Student: The target is GrpE, the bacterial nucleotide exchange factor for DnaK: MQNNNAKVKGEQKETNKKDEKDLKIEELENQNKRVLADYRNLENRAGQERGEWILKANKQLLLNILPVLDTLIQASKHSGNESLTLSLQQFAGILEKEGVRKIETLGKNFDPNLMEGIQTIEGEDGKVIEELRTGYMLYDKVLRPAQVSVGKGK

The starting nanobody is: EVQLVESGGGVVQPGGSLRLSCAASGFISNTLIMYWYRQAAGIERELIASIMENGFAYYVDSVKGRFTISRDNSENTMYLQMNSLRAEDTGLYYCAKDRNPGGNWGLKWNPEDLYWGQGTLVTVSS

The predicted pose of the binder on its target:
């Protein structure tokens, strides 16, 4: 069997001087590593905060645009104008690439995290019977909740 | 359920006038587009007029200038004033209401996205 205790014996005389300098060097190196780790943590936090700020700014712009989008969708359905429909398709494509998705409503269970129940009407209990205003997600967050009519038992 | 009830249909001579009404019940919603469709015997329903909540109206060429669509949002009622009626206007007239305004991003909409009335018959004959 190997005995590892021999490492410790051979250095006792010189070790006191070297150990003091070696311990001080190790202490300073550990302090340097902590400072570098703190710096990297600060960089990461700053990056996360910058990303959140950009998302918040885009959210407000999108909120201001949504009523115009509502009108454009109605106009497209109303007139059947091919040029307007094509322009709306391009606009919707840009919104989808930016992370905007419509909240699905009709026939789904009412979900208060995604929807506002404006009224109840006759229909299947707890189901969305009519969409009154379209809701949108921005990635995994609600940008604007849908407004719906919810069914109440027959 | 939302119910749409048309009224005002009847028999009229060519050149005559009729006024159709469509009353909606079951809720109040002023954000939807409302439509008039007509169906002659043996053919598909065709859109003839539509009206947005703000009162803007669309008409197909065959009725433009003769028909006027209007709506009273406070009474949840839509009207179709039909003047200078022709034999080709004979058919079953339906009102319809959009229940999915954001569906399909305003592209082609699915007929299942509409509430339909049962229709009122208009006959133009001498």

How does it sit?

Tutor: Every structure here, like every gain, loss or tie, is computed rather than measured. Numbering is sequential along each chain, with no antibody scheme.

The binder's CDR3 spans the target's helices and strands. Its D98 forms a salt bridge with target K77, its R99 pairs backbones with target E131, and its W105 lies among target L69, A92, L95, E96, K102 and Y136. CDR2 surrounds target H78, while CDR1 reaches target Q74, Q119 and L132.

Student: What does the binder replacement Y35E do?

Tutor: Y35, in CDR1, only grazes target K77. Predicted affinity falls, and the variant has no reliable pose. Glutamate could pair with lysine, but the ring may matter more as support for the binder's loops.

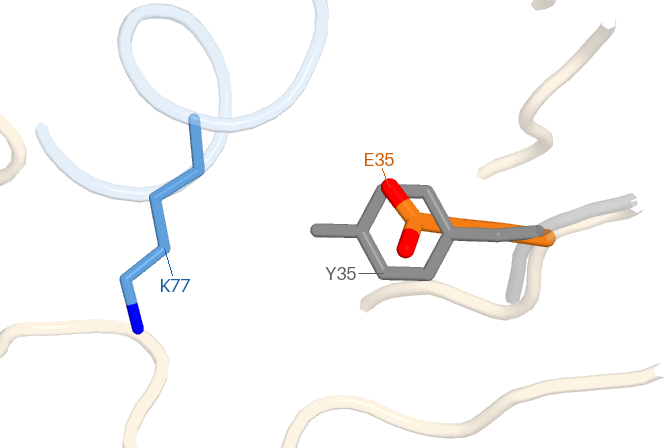
Y35E beside target K77, with the old side chain gray, the new one orange and target residues blue. Each close-up shows one of several predicted models, with close polar atoms joined by dashes; the text counts only contacts that most of the models share.

Student: And G102R, in CDR3?

Tutor: The glycine backbone hydrogen-bonds to target E131 and T134. The modelled interface deteriorates sharply, leaving no trustworthy placement. A backbone this close to the target probably leaves no room for arginine.

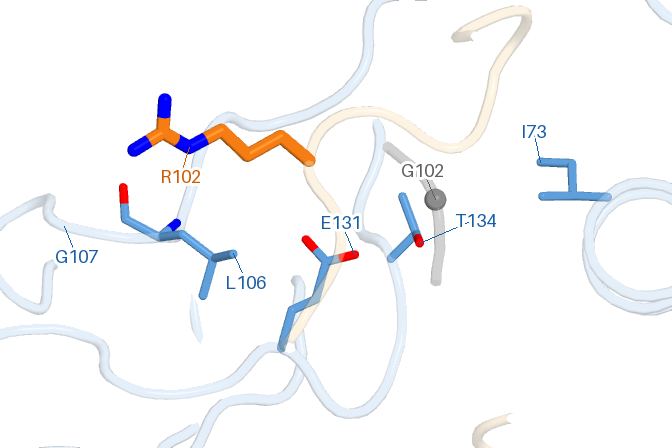
G102R among target I73, L106, E131 and T134.

Student: What about N100I+L107I+D113L, in the same loop?

Tutor: N100 bonds through its backbone to target K77 and rests on target L106, which D113 brushes; L107 meets target Q89. Predicted affinity falls. The new contacts are uncertain, and no single replacement can be blamed.

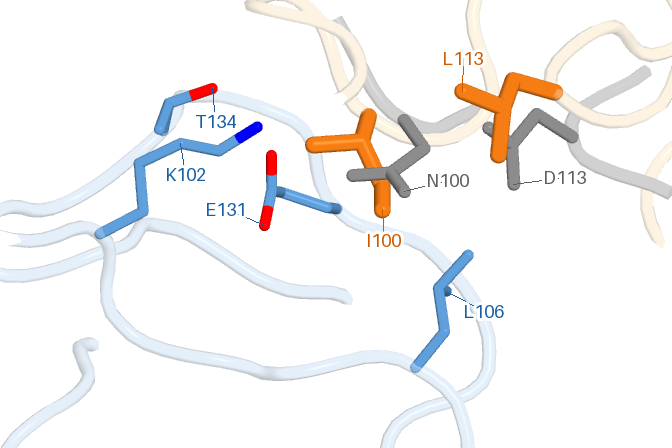
N100I and D113L near target K102, L106, E131 and T134.

Student: How does N100D+W105Y fare?

Tutor: It changes that same asparagine and the tryptophan, which adds a hydrogen bond with target E96 to its broad packing. The modelled interface deteriorates, with no dependable pose. Tyrosine may fill the tryptophan's space poorly, though the new negative charge could also contribute.

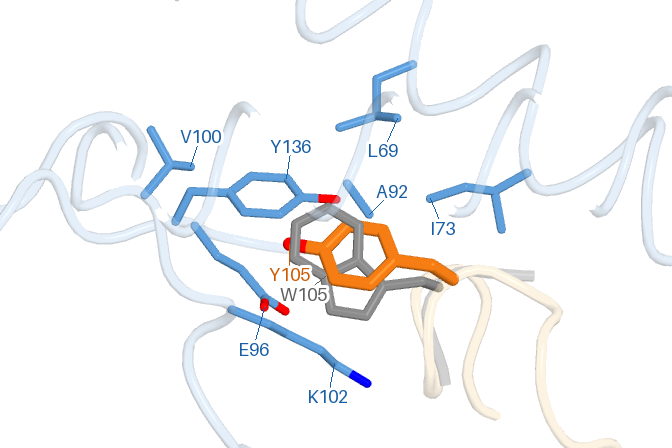
W105Y among target L69, A92, E96, K102 and Y136.

Student: What happens with Y35F?

Tutor: The tyrosine at the edge of target K77 loses only its hydroxyl. Predicted affinity falls, and the placement is unclear. Since neither phenylalanine nor glutamate substitutes, the position may need ring and hydroxyl together.

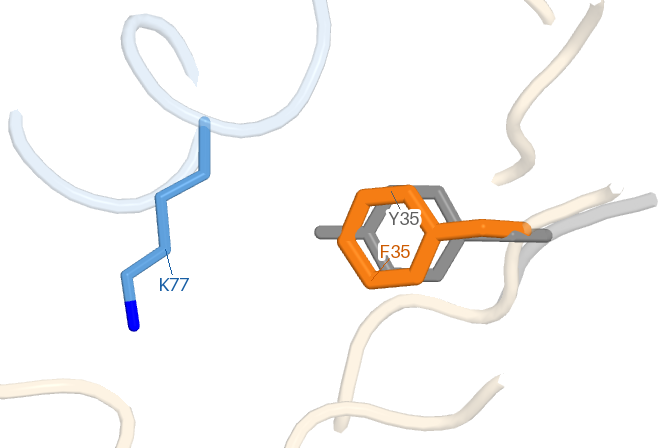
Y35F beside target K77.

Student: And T31Y+Y35D+P101R?

Tutor: Besides Y35, this alters T31, hydrogen-bonded to target Q74 and L132, and P101, which contacts target K77 and E131. Predicted affinity falls steeply. No convincing pose emerges; two bulky arrivals might crowd the interface, but their effects cannot be separated from losing Y35.

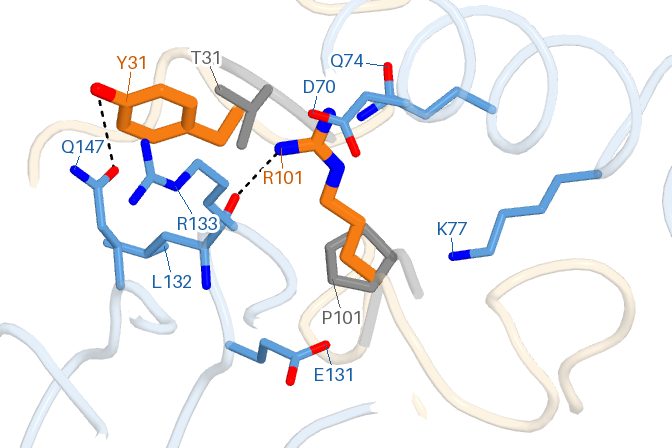
P101R and T31Y near target Q74, K77, E131 and L132.

Student: What does F27N+K97H do?

Tutor: F27, in CDR1, leans on target Q119, and K97, in CDR3, skims target E130. The modelled interface deteriorates. With the geometry unresolved, lost aromatic packing is only one possible cause.

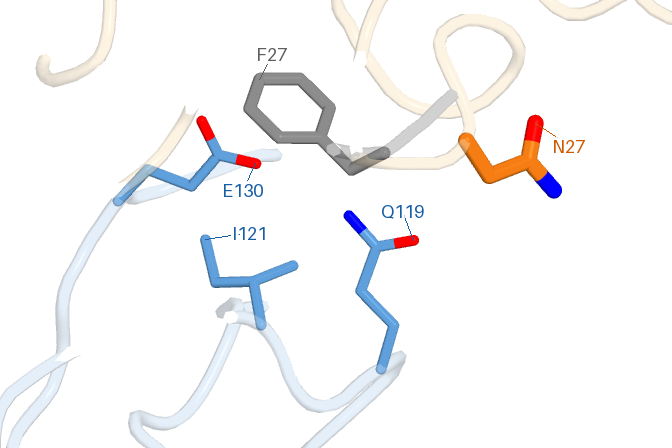
F27N near target Q119, I121 and E130.

Student: How about S29A+R99K+N104P?

Tutor: S29 touches target L132, R99 hydrogen-bonds to the backbones of target I129 and E131, and N104 has no lasting partner. Predicted affinity falls, without a clear pose. Lysine may not reproduce arginine's bonding, or proline may distort CDR3.

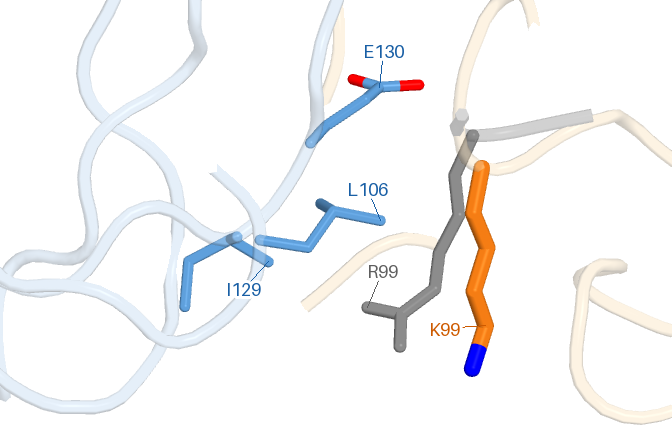
R99K near target L106, I129 and E130.

Student: And I28T, in CDR1?

Tutor: I28 hardly reaches target Q119. Predicted affinity rises, and this variant replaces the start as the reference. T28 hydrogen-bonds to target E130, as does the binder's S29 backbone, and binder L107 gains contact with target L88. A small hydroxyl-bearing residue probably suits the acidic neighbor better than a hydrocarbon does.

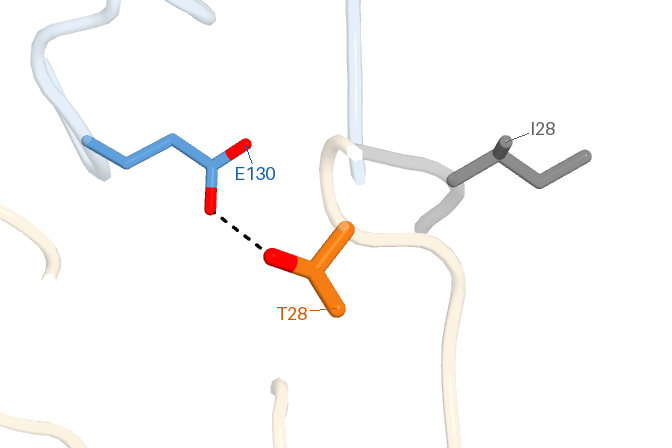
I28T beside target E130.

Student: What does N100I do alone on that reference?

Tutor: The asparagine lies against target L106, its backbone bonded to target K77. The modelled interface deteriorates badly, and no pose is credible. Isoleucine might seem a natural partner for leucine, but its shape may not fit this stretch of loop.

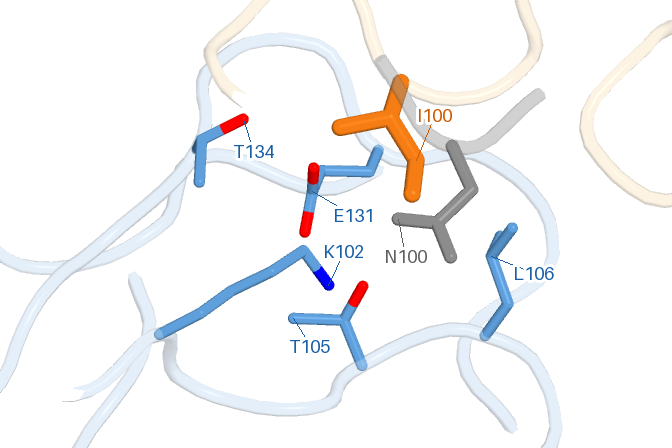
N100I near target T105, L106, E131 and T134.

Student: And N100V+P101A+D113K?

Tutor: N100 and P101 both bond to target K77 through their backbones and rest on target L106 and E131 respectively; D113 just reaches L106. The modelled interface improves, so all three replacements enter the reference.

V100 keeps the asparagine's contacts and adds target E131. A101 makes backbone hydrogen bonds with target Q74, K77 and E131 and touches L132, while binder G102 gains a bond to K77. However, K113 sits near the like-charged target K102, and binder L107 loses its packing. Alanine frees a backbone NH that proline lacks, and valine is smaller than isoleucine. Either may help, but neither is isolated.

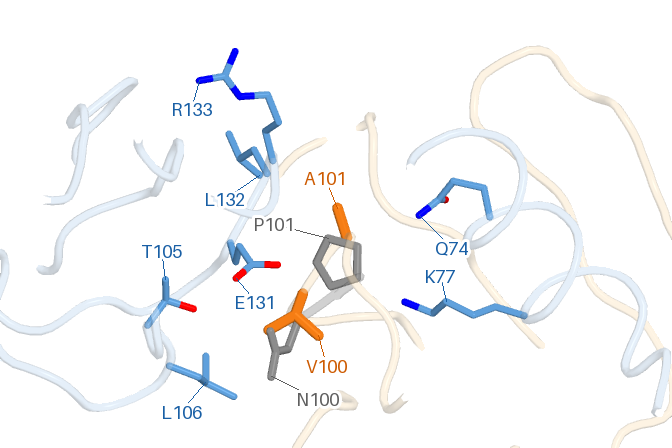
P101A and N100V among target Q74, K77, L106, E131 and L132.

Student: What about Y58R, in CDR2?

Tutor: Y58 lies against target H78 and S79 and hydrogen-bonds to the S79 backbone. There is a large fall in predicted affinity. Arginine still touches both residues but loses that bond, suggesting that the ring and its precisely held hydroxyl matter.

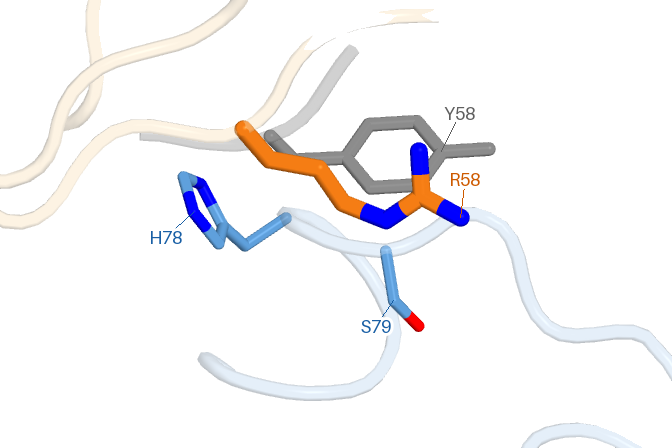
Y58R beside target H78 and S79.

Student: How does F27Y+K113D compare?

Tutor: F27 now rests on target I121, and K113 is near target K102. Predicted affinity rises, making this the reference. Y27 keeps the I121 contact and the restored D113 brushes target L106, although binder T28 loses its bond to target E130. Relief of charge repulsion is plausible, but the tyrosine may contribute too.

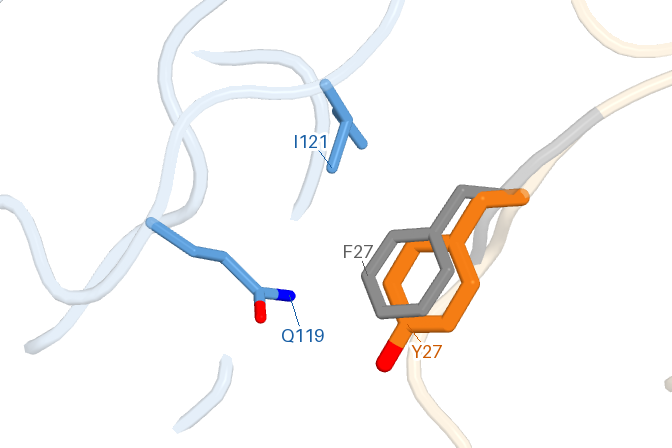
F27Y near target Q119 and I121.

Student: And A101N+W109E?

Tutor: A101 makes its backbone bonds to target Q74, K77 and E131, and W109 lies along K77. Predicted affinity is essentially unchanged, so the reference stays. N101 adds hydrogen bonds to target Q74 and L132, and E109 forms a salt bridge with K77. Binder L32, I33 and G102 each lose a contact, however, which may cancel the gains, as may the cost of stripping water from polar groups.

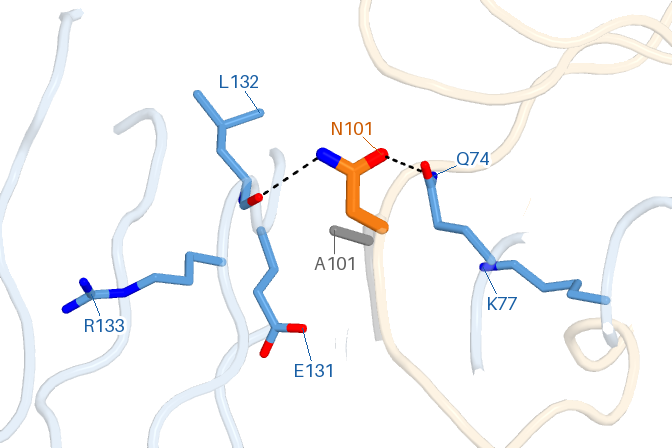
A101N among target Q74, K77, E131 and L132.

Student: What does T28N+W105R do?

Tutor: T28 now only grazes target E130, whereas W105 nestles against target A92, L95, K102 and Y136. The modelled interface deteriorates severely, with no settled pose. A positive charge in that largely nonpolar patch, beside a lysine, is the likelier cause, though T28N may share the blame.

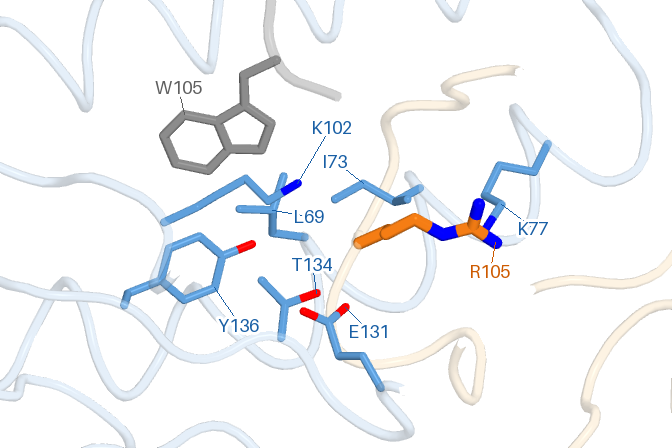
W105R among target L69, I73, K102 and Y136.

Student: And L32W+G102R?

Tutor: L32, in CDR1, contacts target E130 and L132, and the G102 backbone bonds to target K77, E131 and T134. Predicted affinity falls far, and the new contacts cannot be assigned. Crowding would fit the result for G102R alone; the tryptophan's effect remains unknown.

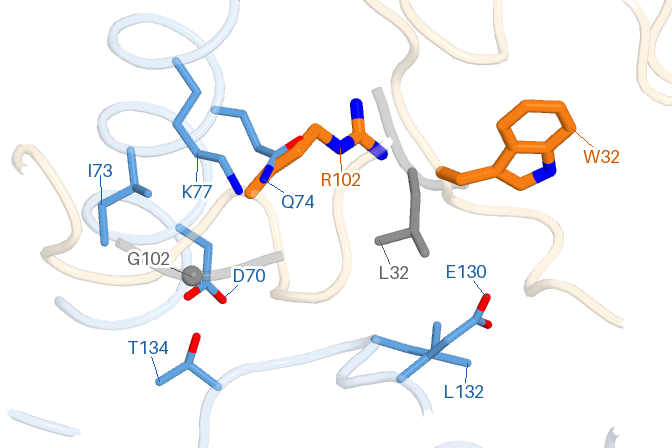
G102R and L32W near target Q74, K77, E130, L132 and T134.

Student: Which design comes out best overall?

Tutor: The one carrying F27Y+I28T+N100V+P101A, with a confidently modelled interface and predicted affinity far above the start: EVQLVESGGGVVQPGGSLRLSCAASGYTSNTLIMYWYRQAAGIERELIASIMENGFAYYVDSVKGRFTISRDNSENTMYLQMNSLRAEDTGLYYCAKDRVAGGNWGLKWNPEDLYWGQGTLVTVSS

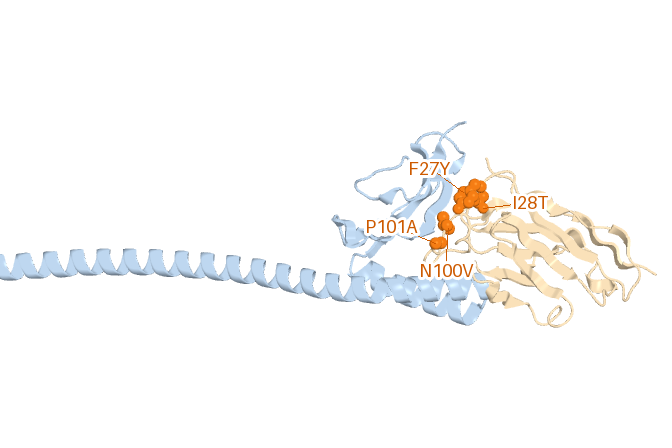
The whole final complex, with the target pale blue, the binder pale orange and side chains that differ from the start as orange spheres.

Student: So what does this target want from a binder?

Tutor: The predictions favor a CDR3 whose backbone lies close against target K77 and E131, with compact valine, alanine and glycine at binder positions 100 to 102. Around them, acidic D98 pairs with target K77, R99 bonds to the target's strand, and the large aromatic W105 covers target A92, L95 and Y136. They also favor binder tyrosines at 35 and 58, the latter beside target H78 and S79, an aromatic ring at 27, and threonine over isoleucine at 28.

They argue against arginine at binder positions 58 and 102 and isoleucine at 100. Less certainly, because those replacements come in groups, they discourage replacing W105 or putting a positive charge at 113.